Minibinder design against phosphoribosyl-AMP cyclohydrolase

Target, phosphoribosyl-AMP cyclohydrolase: MEKQYNPREFHPPLSGAGPKEAIDFEKGGGLVPAVVQEWGTGMVLMLAWVNKEALFLSMETGYAHYYSRSRNKLWKKGETSGHIQKIREILIDCDGDTILYIVEQTGPACHTGAKSCFFRRLSN

Starting binder: SPLDGDEELIGNLTDAGVKRLMEKWVDIVWASRPSPERDRLKRGLRRLFEAVQAGASRGEVRRIAIETYAAARALIRAEQ

Predicted complex (target, then binder):
């Protein structure tokens, strides 16, 4: 059953602007955060970081790529585990400093085996 | 020219130089209109990223960078 709110209906294409003009990589030292949301359910799955190379590959392949700050290395989500994220949309926030991947998630998104990395409660 | 310095970086290729070239060439792709020249540059960039990720030799990375640079030159010329 489709939710009443559909965010895609409120996102006209960026007129004449490409990713270079729309995204402020410089503000974050070459990185922007990516919120990852499951297509269909709207569940927030994870947050990770992307640099220009990761975003380029995500756009070109249709599969989510990220940059690991701890390993200083590009990575394709699910390359080894098979838990890939097929991208349906890539959106950018109003300030151009955060991106949103809308993905079809194969299997769990979290390395712990959980569907979402946001499974531990700090509030009631 | 947006490609100033690229031949020198390729001739004296380092890990940092490869990263700088890839970032510049991605910017060129993103600033350009759809075209066969843009598609060729995209393909070169994908090969370059894959080679670096796979730990390819400096010589193999340089060879791919030379081919990708040629694609970047063709795209800049096509958009003049």
């Amino acid at each position: 059953m489709e939710k009443q709110y559909n965010p895609r209906e409120f996102h006209p294409p960026l007129s004449g602007a490409g990713p270079k003009e729309a995204i402020d990589f410089e503000k974050g030292g070459g990185l922007v955060p990516a919120v990852v949301q499951e297509w269909g359910t709207g569940m927030v799955l994870m947050l990770a970081w992307v640099n220009k190379e990761a975003l380029f590959l995500s756009m070109e392949t249709g599969y989510a790529h990220y940059y690991s700050r701890s390993r200083n290395k590009l990575w394709k989500k699910g390359e080894t585990s098979g838990h890939i994220q097929k991208i349906r949309e890539i959106l950018i926030d109003c300030d151009g400093d955060t991106i949103l991947y809308i993905v079809e998630q194969t299997g769990p998104a979290c390395h712990t085996g959980a569907k979402s990395c946001f499974f531990r409660r700090l509030s009631n | 020219s947006p490609l100033d310095g690229d031949e020198e970086l390729i001739g004296n290729l380092t890990d940092a130089g490869v990263k700088r070239l890839m970032e510049k060439w991605v910017d060129i792709v993103w600033a350009s209109r759809p075209s066969p020249e843009r598609d060729r540059l995209k393909r070169g960039l994908r090969r370059l990223f894959e080679a670096v990720q796979a730990g390819a030799s400096r010589g193999e990375v340089r060879r791919i960078a030379i081919e990708t640079y040629a694609a970047a030159r063709a795209l800049i010329r096509a958009e003049q």

All structures and binding changes described here were predicted by computation, not observed in experiments.

Trial 1. F49L replaced binder Phe49, which lay in helix 3 against target Glu53, Phe56 and Leu57. The replacement was predicted to be beneficial, and this design became the incumbent. Leucine kept the same partners, while binder Asp27 gained packing against target Lys52, and binder Gln53 against target Leu74. The smaller hydrophobic side chain may have let its neighbors settle closer.

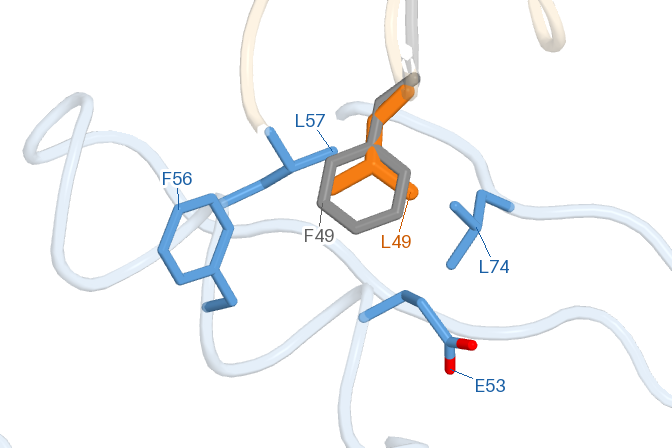
F49L, with the old side chain in gray, the new one in orange, and target Glu53, Phe56, Leu57 and Leu74 in blue. Here and below, any dashes link polar atoms that lie close in one sampled model; the text counts only contacts that most of the models share.

Trial 2. E23K/L49Y changed binder Glu23, in helix 2 near the like-charged target Glu53, and binder Leu49, which touched target Glu53, Phe56 and Leu57. The pair was far inferior by the score. Lys23 met target Glu53, but Tyr49 shifted toward target His65 and Leu74, and binder Trp30 lost target Phe25 and Phe56. The bulky tyrosine may have disturbed the packing, although neither replacement was tested alone.

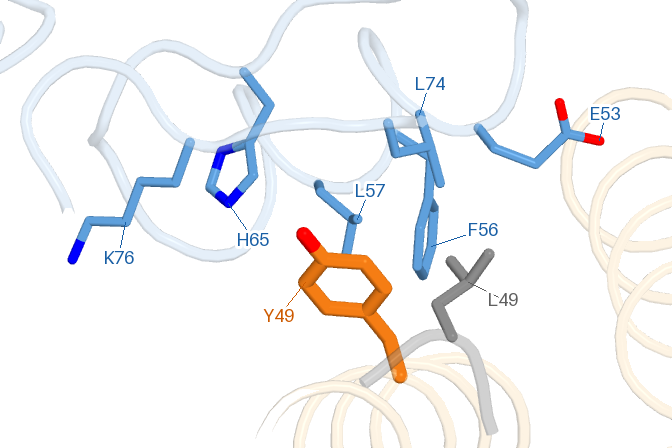
L49Y with target Glu53, Phe56, Leu57, His65 and Leu74.

Trial 3. L45I/R46E altered neighbors in binder helix 3, where Leu45 touched target Phe56 and Arg46 touched target Thr61. Together they were predicted to destabilize the complex. Both new residues contacted Phe56, but binder Leu49 lost it, and Glu46 sat near target Glu60. Charge repulsion or the different branching of isoleucine could have been responsible.

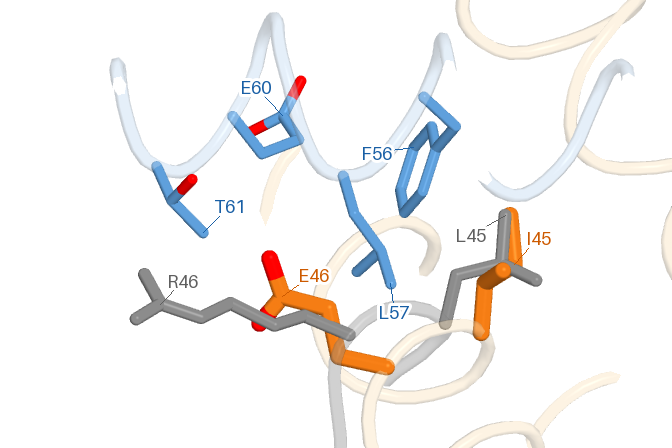
L45I/R46E with target Phe56, Leu57, Glu60 and Thr61.

Trial 4. Q53M replaced binder Gln53, which rested on target Leu74 from helix 3. The design was superior by the score and became the incumbent. Methionine reached target Leu57, His65 and Trp75 as well as Leu74. Its flexible, nonpolar chain probably suited this aliphatic and aromatic patch better than an amide did.

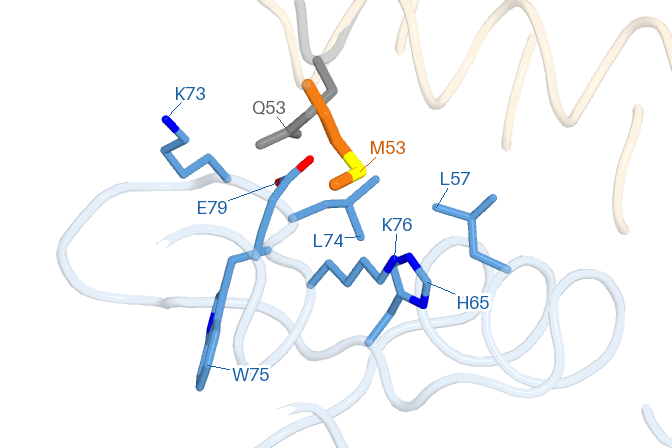
Q53M with target Leu57, His65, Leu74 and Trp75.

Trial 5. W30Y changed binder Trp30, which extended from helix 2 among target Pro19, Lys20, Phe25, Lys52, Leu55 and Phe56. It was predicted to be deleterious. Tyrosine retained only Pro19, Lys20 and Phe56, suggesting that a single ring could not fill the space occupied by the indole.

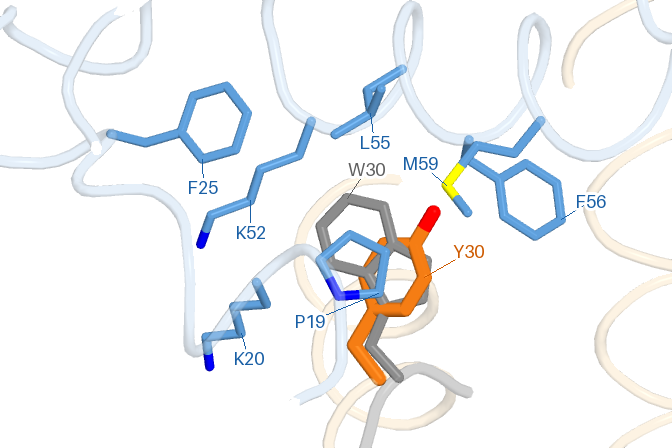
W30Y with target Pro19, Lys20, Phe25, Lys52, Leu55 and Phe56.

Trial 6. M22Q/E23S replaced binder Met22, which grazed target Glu53, and binder Glu23, which made a backbone hydrogen bond to that residue despite their like charges. The pair was predicted to stabilize the complex and was carried forward. Gln22 remained peripheral, while Ser23 kept the backbone bond and added a hydrogen bond to target Lys52. Binder Lys19 also bonded to the backbone of target Asn72. Reduced repulsion and the new bonds plausibly helped, though the replacements were not separated.

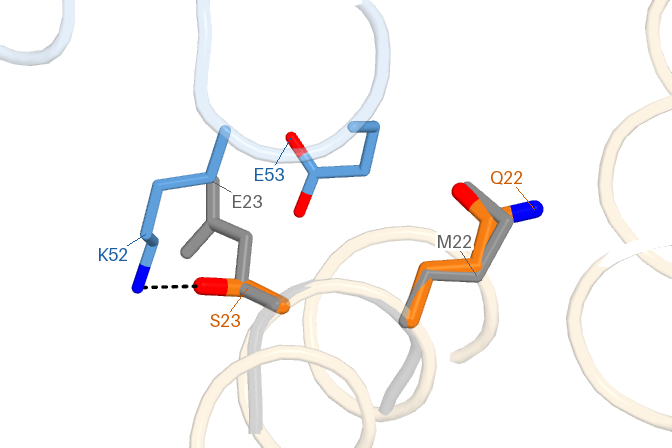
M22Q/E23S with target Lys52 and Glu53.

Trial 7. D27Q replaced binder Asp27 in helix 2, which lay against target Lys20 and Lys52 and formed a salt bridge with the latter. The change was predicted to be strongly deleterious. Glutamine only brushed Lys52, so the likely cost was losing a negative charge well placed between the lysines.

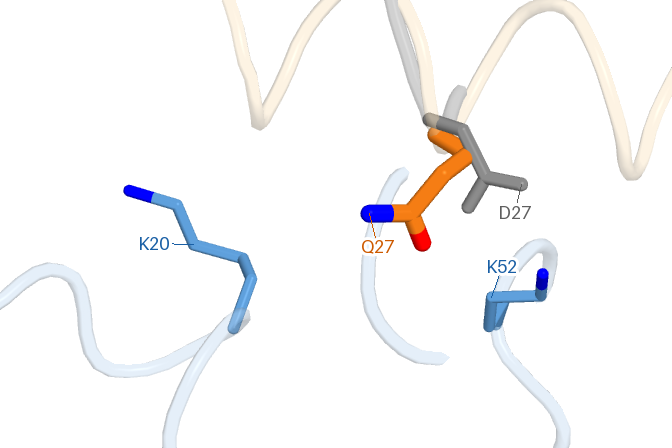
D27Q with target Lys20 and Lys52.

Trial 8. S23H/V29F changed binder Ser23, hydrogen-bonded to target Lys52 and Glu53, and binder Val29, which scarcely reached target Phe56. By the score, the result was inferior to the incumbent. His23 bonded to Glu53 but not Lys52, and Phe29 packed against Phe56. The added bulk may have fitted poorly, but the contacts gave no clear explanation.

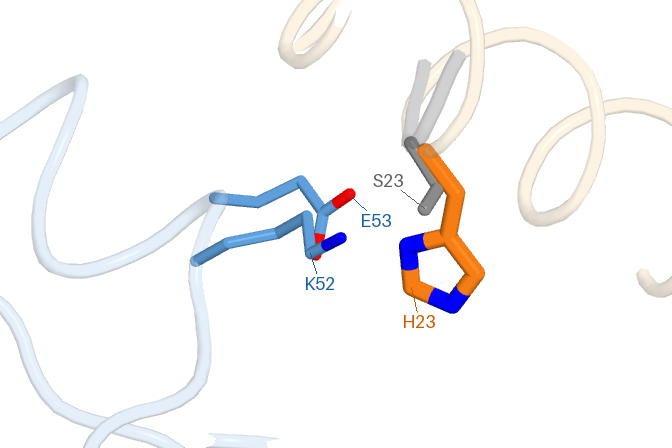
S23H with target Lys52 and Glu53.

Trial 9. V26H/E50N replaced binder Val26, seated against target Glu53 and Phe56 from helix 2, and binder Glu50, in marginal contact with target Thr61. The pair was predicted to destabilize the complex severely. No reliable binding arrangement emerged. A larger, polar ring may not have fitted the valine's space, though a contribution from Asn50 could not be excluded.

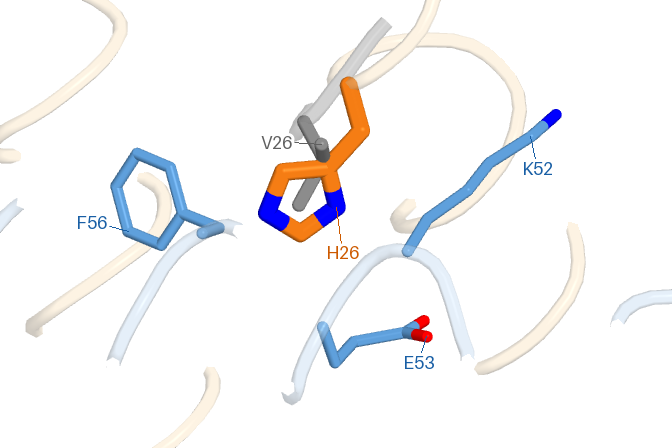
V26H with target Lys52, Glu53 and Phe56.

Trial 10. K42T changed binder Lys42 in helix 3, which touched target Phe56 and formed a salt bridge with target Glu60. It was predicted to be neutral, and the incumbent kept lysine. Threonine packed against both residues without the salt bridge, implying that this charge pair added little.

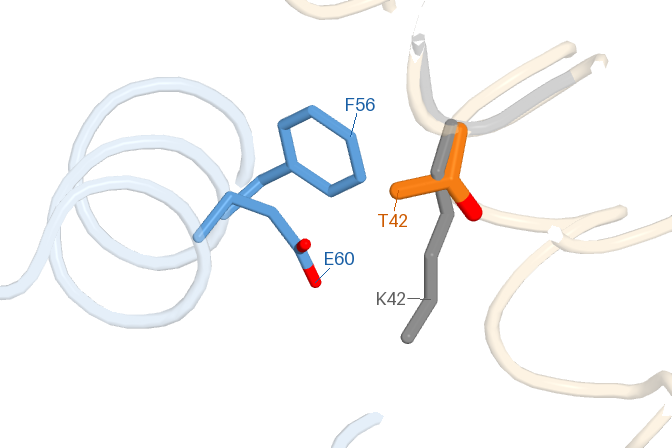
K42T with target Phe56 and Glu60.

Trial 11. K42M/M53Y replaced binder Lys42, beside target Phe56 and Glu60, and binder Met53, which in the incumbent lay against target His65, Leu74, Trp75 and Lys76. The score placed this design as far inferior. Met42 kept its packing without the salt bridge. Tyr53 gained a hydrogen bond to target Glu79 but lost His65 and Lys76, and binder Lys19 lost its bond to target Asn72. Since the salt bridge had seemed dispensable, tyrosine was the likelier cause, although it was not isolated.

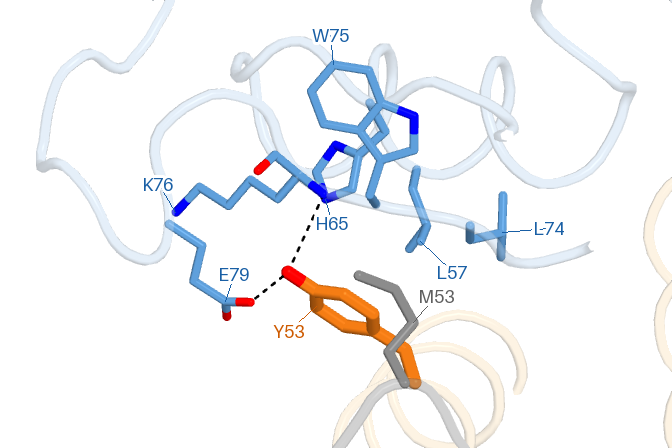
M53Y with target His65, Leu74, Trp75, Lys76 and Glu79.

Trial 12. D27A/E50H changed binder Asp27, the partner of target Lys20 and Lys52, and binder Glu50, at the fringe of target Thr61. A strongly deleterious effect was predicted. His50 reached target Leu57, but Ala27 hardly met Lys52. Binder Ser23 also lost its bond to Lys52, and binder Trp30 lost target Pro19. Removal of the carboxylate was the probable cause, in line with D27Q.

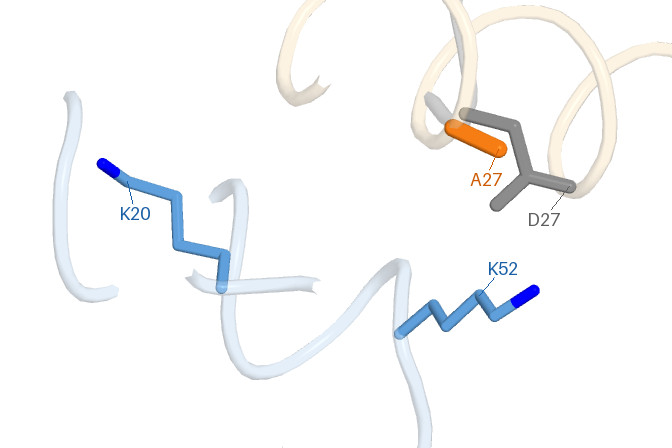
D27A with target Lys20 and Lys52.

Trial 13. V26W replaced binder Val26 where it met target Glu53 and Phe56. It was predicted to destabilize the complex greatly. The binder could not be placed with confidence, so no new contacts could be assigned. The site probably lacked room for a large ring, even a hydrophobic one.

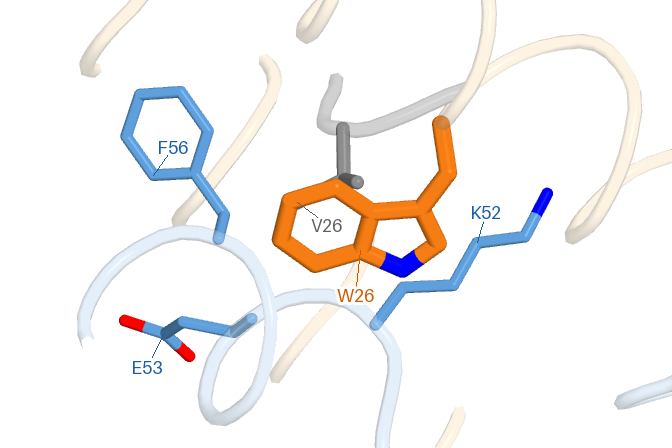
V26W with target Lys52, Glu53 and Phe56.

Trial 14. K19E reversed the charge of binder Lys19, which bonded from helix 2 to the backbone of target Asn72. The prediction was neutral, and the replacement was not kept. Glu19 gave up that bond and only skimmed target Glu53, suggesting that the bond mattered little.

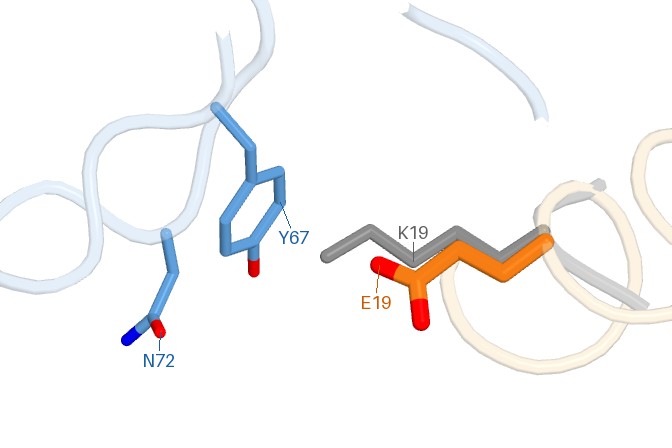
K19E with target Tyr67 and Asn72.

Trial 15. W30L/L45F changed binder Trp30, nestled among target Pro19, Lys20, Phe25, Lys52, Leu55 and Phe56, and binder Leu45, also against Phe56. The design was inferior by the score. Leu30 held only the lysines, and although Phe45 still touched Phe56, binder Val26 no longer did. A ring at position 45 apparently could not make up for the missing indole, though the separate effects were unknown.

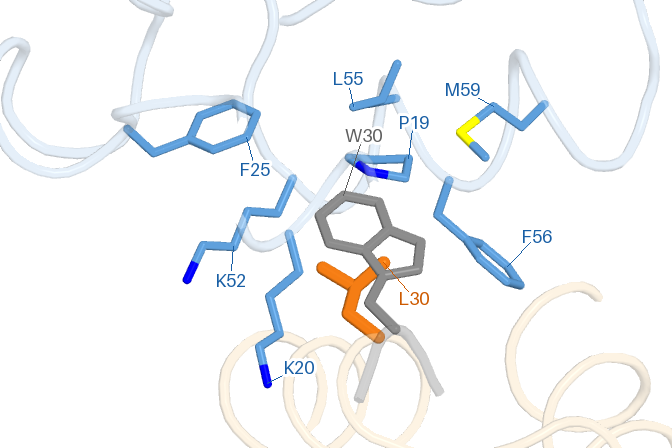
W30L with target Pro19, Lys20, Phe25, Lys52, Leu55 and Phe56.

Trial 16. L49R replaced binder Leu49, which sat against target Glu53, Phe56 and Leu57. It was predicted to be highly deleterious. The modelled complex was too uncertain to interpret. Burying a long, charged side chain against Phe56 and Leu57 would probably cost more than pairing with Glu53 could return.

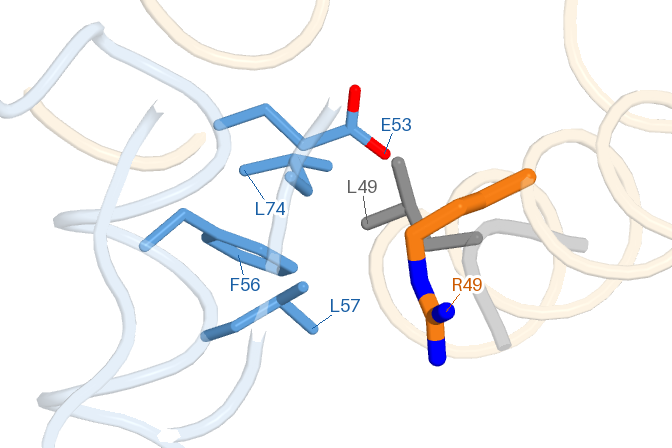
L49R with target Glu53, Phe56, Leu57 and Leu74.

Trial 17. S23T added a methyl group to binder Ser23, which bonded to target Lys52 and, through its backbone, to target Glu53. The design was level with the incumbent by the score, so serine stayed. Threonine kept the backbone bond and traded the Lys52 bond for another to Glu53. Either small hydroxyl side chain seemed adequate.

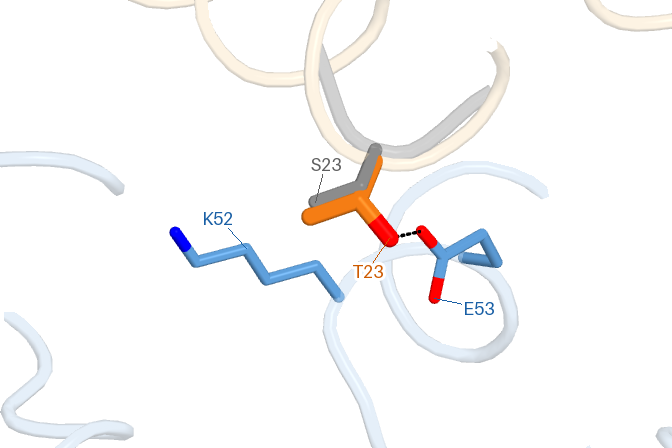
S23T with target Lys52 and Glu53.

The best design was the incumbent from trial 6, carrying M22Q/E23S/F49L/Q53M. It was far superior to the starting design by the score, and its interface was predicted with confidence.

Final binder: SPLDGDEELIGNLTDAGVKRLQSKWVDIVWASRPSPERDRLKRGLRRLLEAVMAGASRGEVRRIAIETYAAARALIRAEQ

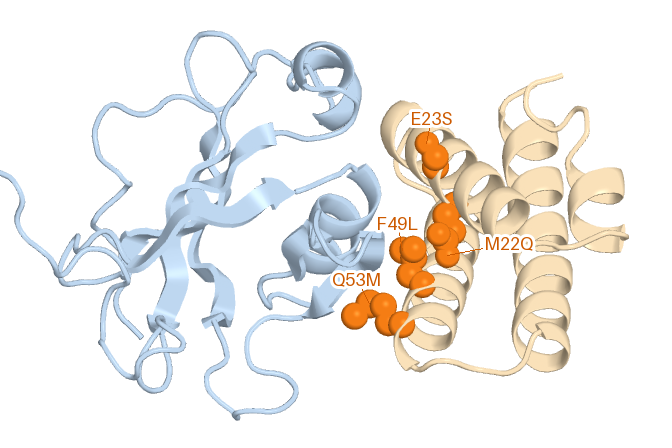
The final complex, with the target in pale blue, the binder in pale orange and the side chains changed by M22Q/E23S/F49L/Q53M as orange spheres.

The predictions favored a binder that surrounded target Phe56 with closely fitted hydrophobic side chains: a small valine at binder position 26, a large tryptophan at 30, and leucines at 45 and 49. They also favored a flexible methionine at binder position 53, against target His65, Leu74 and Trp75. Among polar residues, they preferred aspartate at binder position 27, paired with target Lys52, and serine or threonine at 23, beside target Glu53. The salt bridge of binder Lys42 and the hydrogen bond of binder Lys19 appeared dispensable.

The predictions argued against rings at binder position 26, loss of the charge at 27, smaller side chains at 30 and arginine at 49. Tyrosine at 49 or 53, and acidic residues near target Glu53 or Glu60 at binder positions 23 and 46, also looked unfavorable, although that evidence came only from paired replacements.